Scientist: How does a small protein grip a surface where exposed aromatic and aliphatic groups lie among charged loops? It has to cover the oily parts without stranding polar groups away from water. The target is N-alpha-acetyltransferase 40 from Bacillota.

Its sequence: MYLKEVKRIPAKSINQSVKDTRNLKVYLVQDFNPPLLNQIVNFGLNIFGELGMDEWGLVPQIRHGNVFLLKRENKIIGLAILMRDWEDEKKCYLFDYAIAQDLQGRGLGYEFLLIICKELQKQGFEEICLTVDVENKPAIKLYQDKLGFKIVSFSKDEYGKDQDRYIMHLDLDQIEEVLGAAI

The starting minibinder, 65 residues long: MKFITYEEFLEYVEKSKISESKKEEYRRWGAYYYNYFRKENEKEADGMLKALVKFIQRHQKGLII

Predicted starting complex, target first:
Amino acid sequence: MYLKEVKRIPAKSINQSVKDTRNLKVYLVQDFNPPLLNQIVNFGLNIFGELGMDEWGLVPQIRHGNVFLLKRENKIIGLAILMRDWEDEKKCYLFDYAIAQDLQGRGLGYEFLLIICKELQKQGFEEICLTVDVENKPAIKLYQDKLGFKIVSFSKDEYGKDQDRYIMHLDLDQIEEVLGAAI
Amino acid sequence: MKFITYEEFLEYVEKSKISESKKEEYRRWGAYYYNYFRKENEKEADGMLKALVKFIQRHQKGLII
Repeated sequence: MYLKEVKRIPAKSINQSVKDTRNLKVYLVQDFNPPLLNQIVNFGLNIFGELGMDEWGLVPQIRHGNVFLLKRENKIIGLAILMRDWEDEKKCYLFDYAIAQDLQGRGLGYEFLLIICKELQKQGFEEICLTVDVENKPAIKLYQDKLGFKIVSFSKDEYGKDQDRYIMHLDLDQIEEVLGAAI
Repeated sequence: MKFITYEEFLEYVEKSKISESKKEEYRRWGAYYYNYFRKENEKEADGMLKALVKFIQRHQKGLII
């Protein structure tokens, strides 16, 4: 099958303004056909415009097992891409993370990433790394306060002038202790 | 859609305005993924290099959440 269902997002975990949470499911993309590939490309186009990843960039990401989707029924509403470290097979990096713009601010970002973290731990990963703009307070709150990522360094001008970033790590062995049994 | 060769990828990274430490990381991801795919599917190897360039561009535009 093209999509491996990882877990459904619990209805009680979501802001009440998301009207139908029963069909919110997280998938690992294992394979594709042209319709599925086009749906992922179109989601990226809607979020990133011309900087969205096309089918040529997405295919190898899918082949390497790097792509997760959040779907509400048949509609893609979230995308994550994680790439493994070039040397340490137990470490990966979060490179793409997006929730549909009209659904942001509702707890979906927390629930989607939490489920991904648990799946990566199950796959044998021990650490997730990311960088975040120091001005992106909502993302920092999500990563640090809710998921337990730790700031491990500051990187001045990481992606160019005024692109200061925190480098953050999450130790996956600690996720259940930090977030409790509900994980 | 235009493909990017390994040499073009390395040149892109070197000319980019990203930090030296980040340039090193992208060189290492590029080498890893290009070698992972190239023996089986050169289009997929080139696709990974294109994806890495897209990640650089999106970070520079502040489009990463």

Colleague: All structures and outcomes here are computed, not measured. Each design is compared with the reference, the best binder so far.

Scientist: If the binder carried His59Gln, would its binding get stronger?

Colleague: No, it is predicted to weaken. In the binder's third helix, histidine lies against the target's Phe95, Tyr159 and Arg165. Glutamine adds a hydrogen bond to Arg165 but packs only against Tyr159, suggesting that the flat ring is worth more than the extra bond.

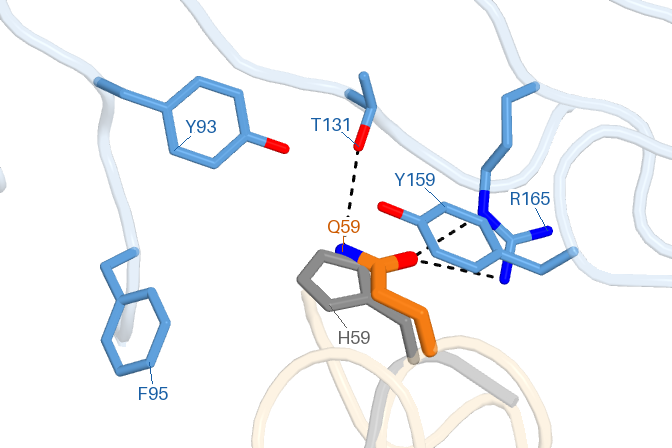
His59Gln, with the old side chain gray, the new one orange, and target residues including Phe95, Tyr159 and Arg165 blue. These views use one predicted model apiece and draw its polar contacts as dashes; only those that persist from model to model count as bonds in the text.

Scientist: True or false: Lys22Arg would cost the binder some binding.

Colleague: False; predicted binding is retained. Either positive side chain reaches from the second helix to the target's Glu158 and Tyr159, forming a salt bridge with the glutamate. Ties leave the reference unchanged, so lysine stays.

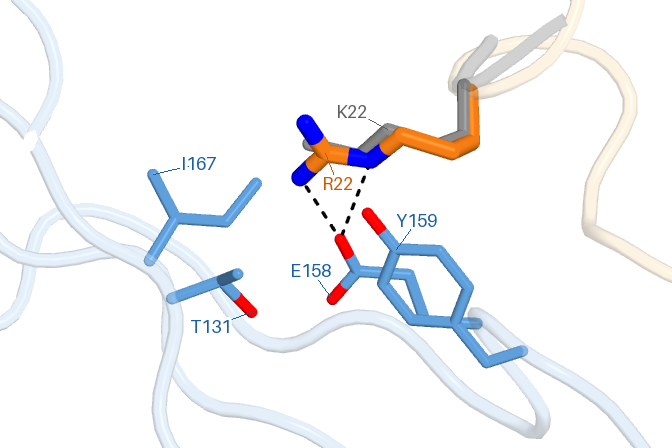
Lys22Arg near target Glu158 and Tyr159.

Scientist: Would you expect Arg28Phe to destabilise the complex?

Colleague: Yes, the modelled complex is destabilised. Both side chains rest on target Trp86, but a turn further along the second helix, binder Tyr32 loses its hold on target His64. The cost may therefore be indirect.

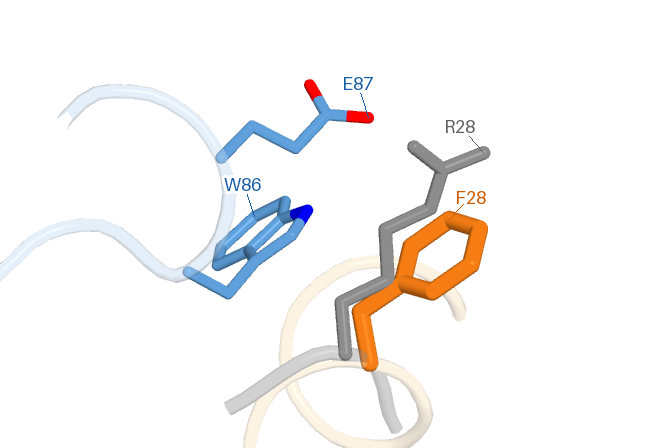
Arg28Phe beside target Trp86 and Glu87.

Scientist: Would Glu44Tyr make binding stronger?

Colleague: Yes, it is predicted to, and this design becomes the reference. This third-helix position gives up a salt bridge with target Arg63 and lays a ring across target Trp56, Val59 and Pro60. Covering that nonpolar patch plausibly repays more than an ion pair competing with water.

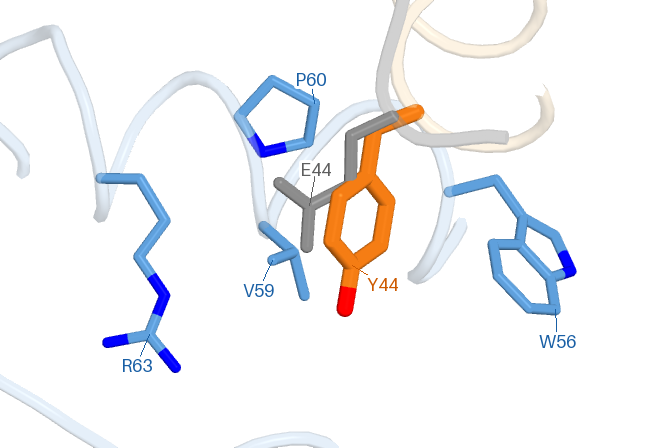
Glu44Tyr with target Trp56, Val59, Pro60 and Arg63.

Scientist: True or false: Tyr36Arg would sacrifice some binding.

Colleague: False; computed binding holds. The second-helix tyrosine packs against target His64 and hydrogen-bonds to it, while arginine only grazes it. That contact appears dispensable, though with no gain, tyrosine stays.

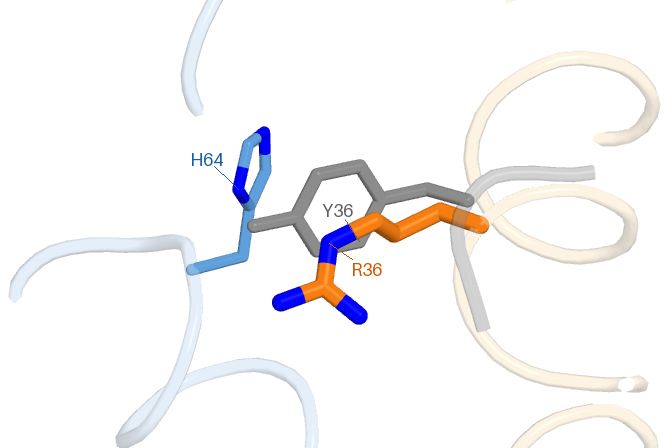
Tyr36Arg beside target His64.

Scientist: Would Tyr33Asn destabilise the complex?

Colleague: No, predicted stability stays about the same. Shortening this second-helix side chain gives up packing against target His64 and Met83, plus a hydrogen bond to the Arg84 backbone. Asparagine meets target Trp86 instead, and binder Tyr32 gains a hydrogen bond to target Glu87, which may compensate.

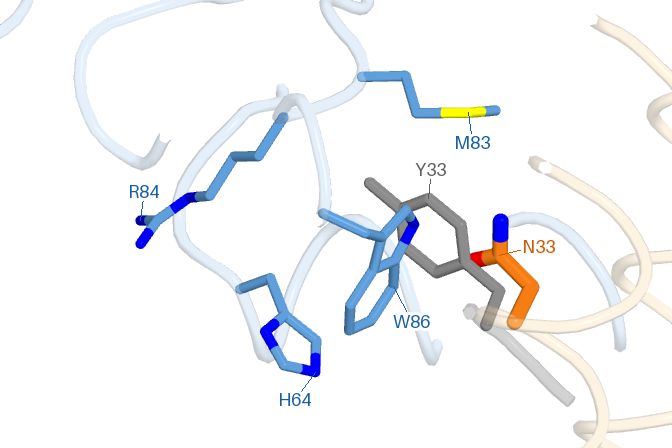
Tyr33Asn among target His64, Met83, Arg84 and Trp86.

Scientist: If the binder carried Tyr44Trp, would it bind more strongly?

Colleague: No, modelled binding is much the same. Tryptophan still covers target Trp56 and Val59, exchanging Pro60 for Arg63. Either aromatic ring seems to serve, and the reference keeps tyrosine.

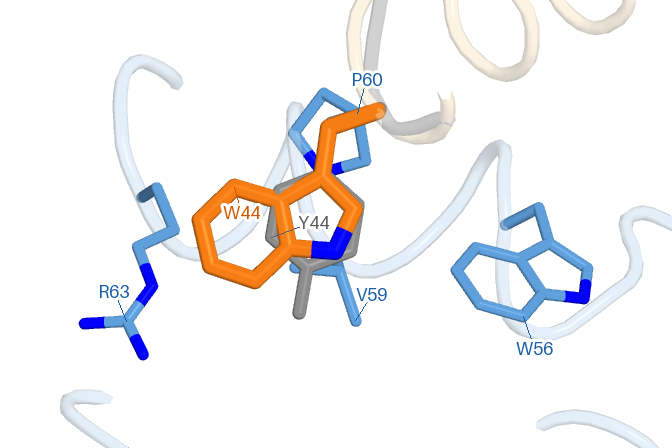
Tyr44Trp with target Trp56, Val59, Pro60 and Arg63.

Scientist: True or false: Phe37Pro would cost some binding.

Colleague: True, and the predicted loss is large. Phenylalanine spans target Pro60, Arg63 and His64, whereas proline reaches only Pro60. Proline also lacks the backbone amide hydrogen that a helix uses, so it may distort the binder's second helix as well as shrink the contact.

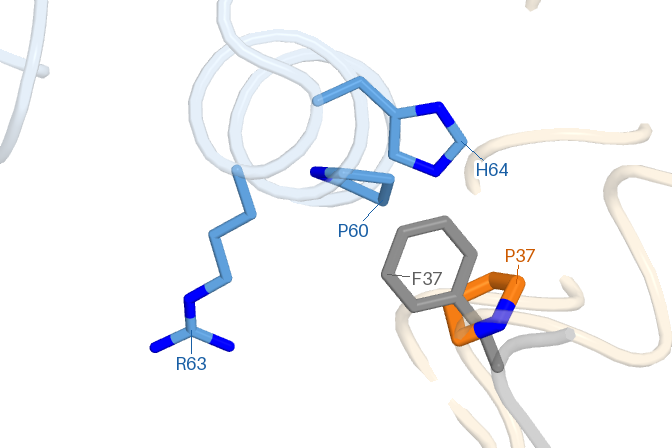
Phe37Pro facing target Pro60, Arg63 and His64.

Scientist: Would you expect Tyr32Gly to destabilise the complex?

Colleague: No, it is predicted to be stabilised, and glycine joins the reference. This second-helix position loses its contacts with target His64 and most of its contact with Trp86. Elsewhere, binder Arg28 gains a salt bridge with target Asp85, and binder Lys22 a hydrogen bond to target Thr131. Removing the ring perhaps lets the helix settle differently.

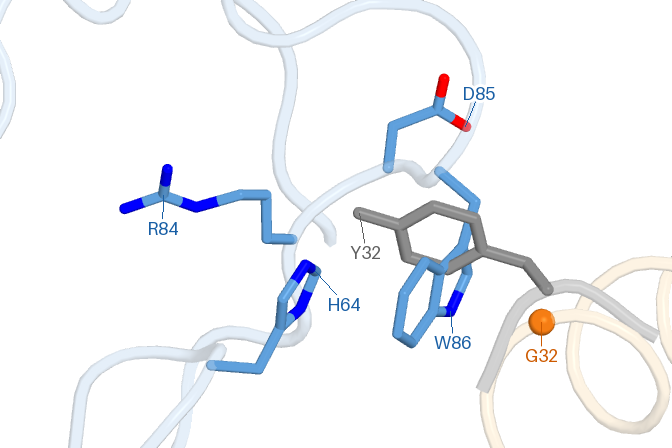
Tyr32Gly near target His64, Asp85 and Trp86.

Scientist: Would Gln60Phe strengthen binding?

Colleague: No, predicted binding weakens sharply. The third-helix glutamine lies against target Tyr159 and hydrogen-bonds to its backbone. Phenylalanine's ring cannot make that bond and merely brushes target Ser155. Binder Lys22 also loses its salt bridge with target Glu158, suggesting a wider disturbance along this loop.

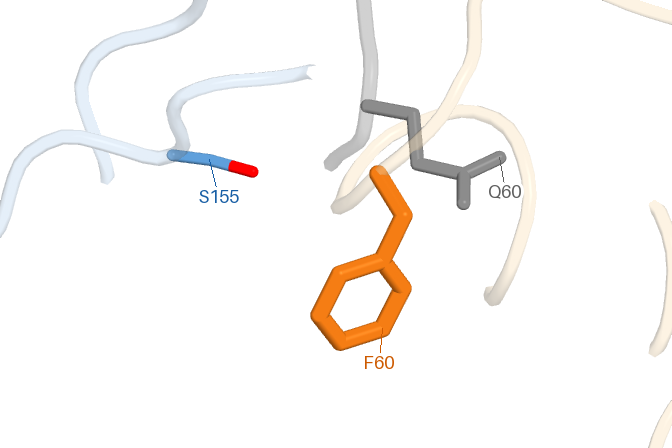
Gln60Phe near target Ser155, with the old binder laid onto the new pose.

Scientist: True or false: Leu63Asn would give up some binding.

Colleague: True, computed binding drops. In the binder's tail, leucine lightly touches target Phe48 and Leu51, while asparagine hydrogen-bonds to the Phe48 backbone. That bond may not repay stripping water from an amide beside oily side chains.

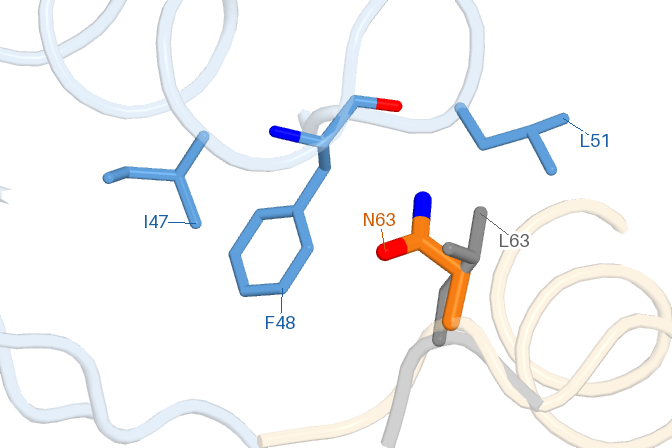
Leu63Asn beside target Phe48 and Leu51.

Scientist: Would the reverse substitution Tyr44Glu destabilise the complex?

Colleague: Yes, the modelled complex is greatly destabilised. Glutamate still touches target Trp56, Val59 and Pro60 and regains the salt bridge with Arg63, but binder Glu40 loses its own bridge to that arginine. The likely net effect is one ion pair swapped for another, with a charge replacing the ring over a nonpolar patch.

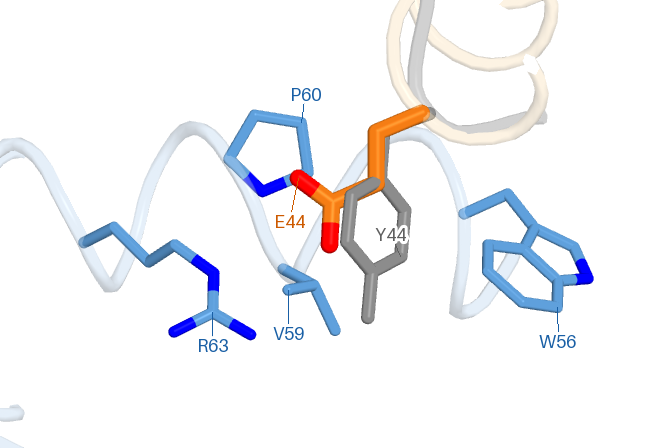
Tyr44Glu with target Trp56, Val59, Pro60 and Arg63.

Scientist: If the binder carried Phe55His, would binding get stronger?

Colleague: Yes, predicted binding strengthens, and histidine is carried forward. In the third helix, phenylalanine rests against target Tyr93 and Phe95. Histidine keeps the Phe95 contact and hydrogen-bonds to that residue's backbone. A polar ring seems to suit a spot offering both an aromatic surface and a backbone partner.

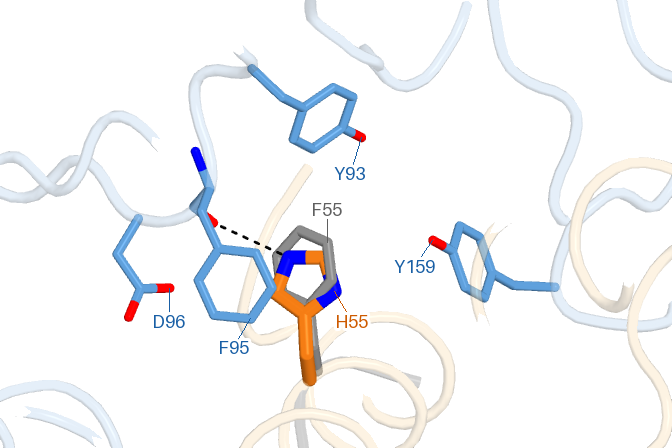
Phe55His near target Tyr93, Phe95 and Asp96.

Scientist: True or false: Met48Tyr would cost the binder some binding.

Colleague: True, a loss is predicted. Flexible methionine extends from the third helix over target Gly57, Pro60 and Gln61. Tyrosine meets Pro60 and Met83 instead, while binder Tyr33 loses its contacts with target Gln61 and Met83. The rigid ring may crowd that neighbour aside.

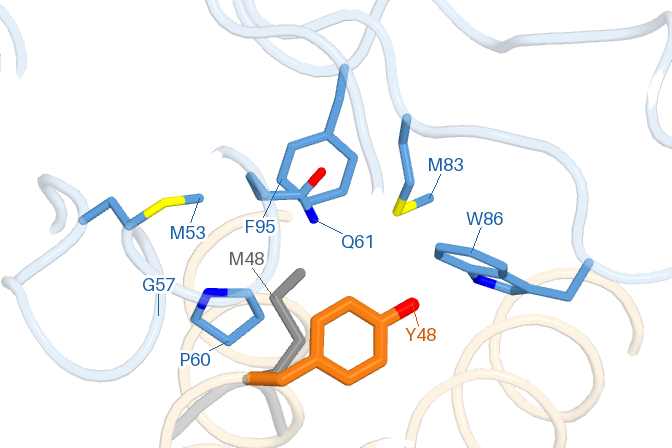
Met48Tyr among target Gly57, Pro60, Gln61 and Met83.

Scientist: Would you expect Leu52Phe to make the complex less stable?

Colleague: No, computed stability hardly changes, so leucine stays. Both third-helix side chains touch target Phe95, and phenylalanine also reaches Met83. However, binder Ile65 lets go of target Asp133 and Asn136, possibly cancelling the benefit.

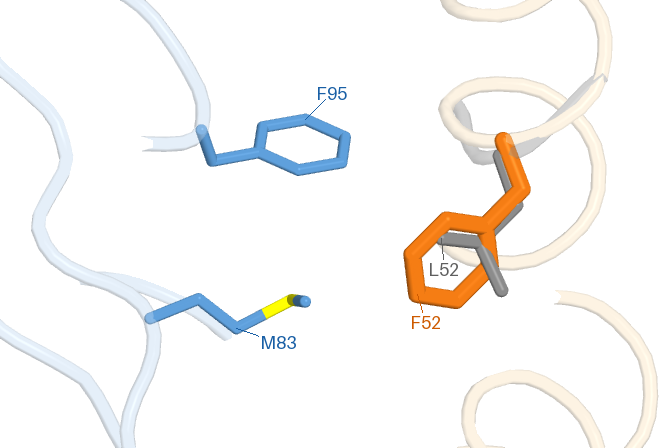
Leu52Phe beside target Met83 and Phe95.

Scientist: Would the binder hold more tightly with Gly47Leu?

Colleague: No, it is predicted to bind far more weakly. This third-helix glycine only skims target Trp56 and Gly57. Leucine presses against Trp56, but binder Tyr44 loses its contact with that ring, and binder Phe37 loses target His64. The added bulk probably keeps the helices from seating closely.

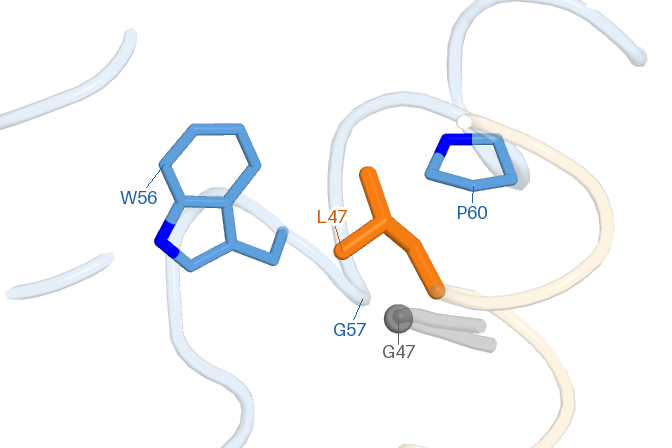
Gly47Leu facing target Trp56, Gly57 and Pro60.

Scientist: True or false: Ile65Leu would reduce binding.

Colleague: False; binding is expected to hold, and isoleucine stays. At the binder's end, it makes backbone hydrogen bonds to target Asp133 and Asn136, where leucine makes only glancing contacts. Binder His59 gains packing against target Thr131, which may offset the loss.

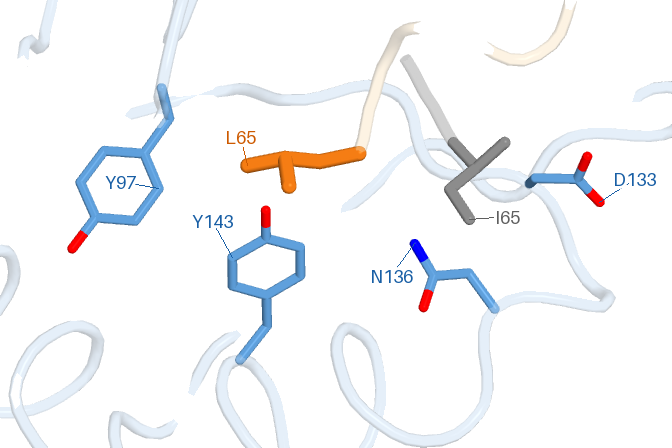
Ile65Leu near target Tyr97, Asp133, Asn136 and Tyr143.

Scientist: Which design is best overall?

Colleague: The one carrying Tyr32Gly/Glu44Tyr/Phe55His. Its predicted binding is far better than the starting design's, and its interface is modelled with confidence.

Its sequence: MKFITYEEFLEYVEKSKISESKKEEYRRWGAGYYNYFRKENEKYADGMLKALVKHIQRHQKGLII

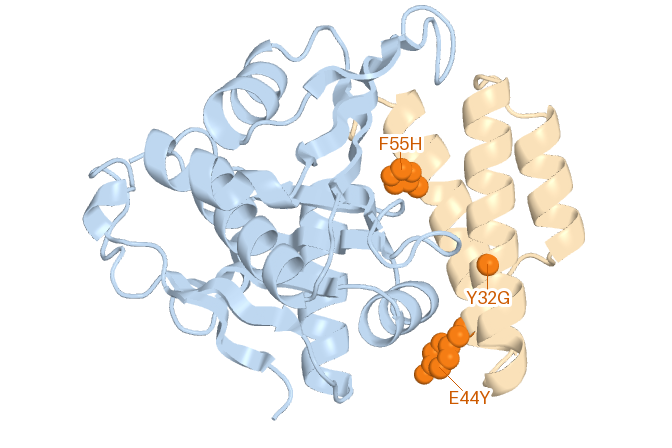
The final complex, target pale blue and binder pale orange, with Tyr32Gly/Glu44Tyr/Phe55His as orange spheres.

Scientist: So what does this target want from a binder?

Colleague: The predictions favor aromatic cover for the target helix running from Trp56 to His64: tyrosine or tryptophan at binder position 44, and phenylalanine at 37. Nearby they favor room and flexibility, supplied by binder Gly47 and Met48. Around target Phe95 and Tyr159, they prefer side chains that both pack and hydrogen-bond, as binder His55, His59 and Gln60 can. They also favor glycine over tyrosine at binder position 32, arginine over phenylalanine at 28, and leucine over asparagine at 63. Positions 22, 33, 36, 52 and 65 each tolerate the one alternative tried.

The choices most worth avoiding in the binder, by these predictions, are proline at 37, glutamate at 44, leucine at 47 and phenylalanine at 60. An added hydrogen bond or a larger side chain is no benefit in itself, and has to be weighed against the contacts it displaces.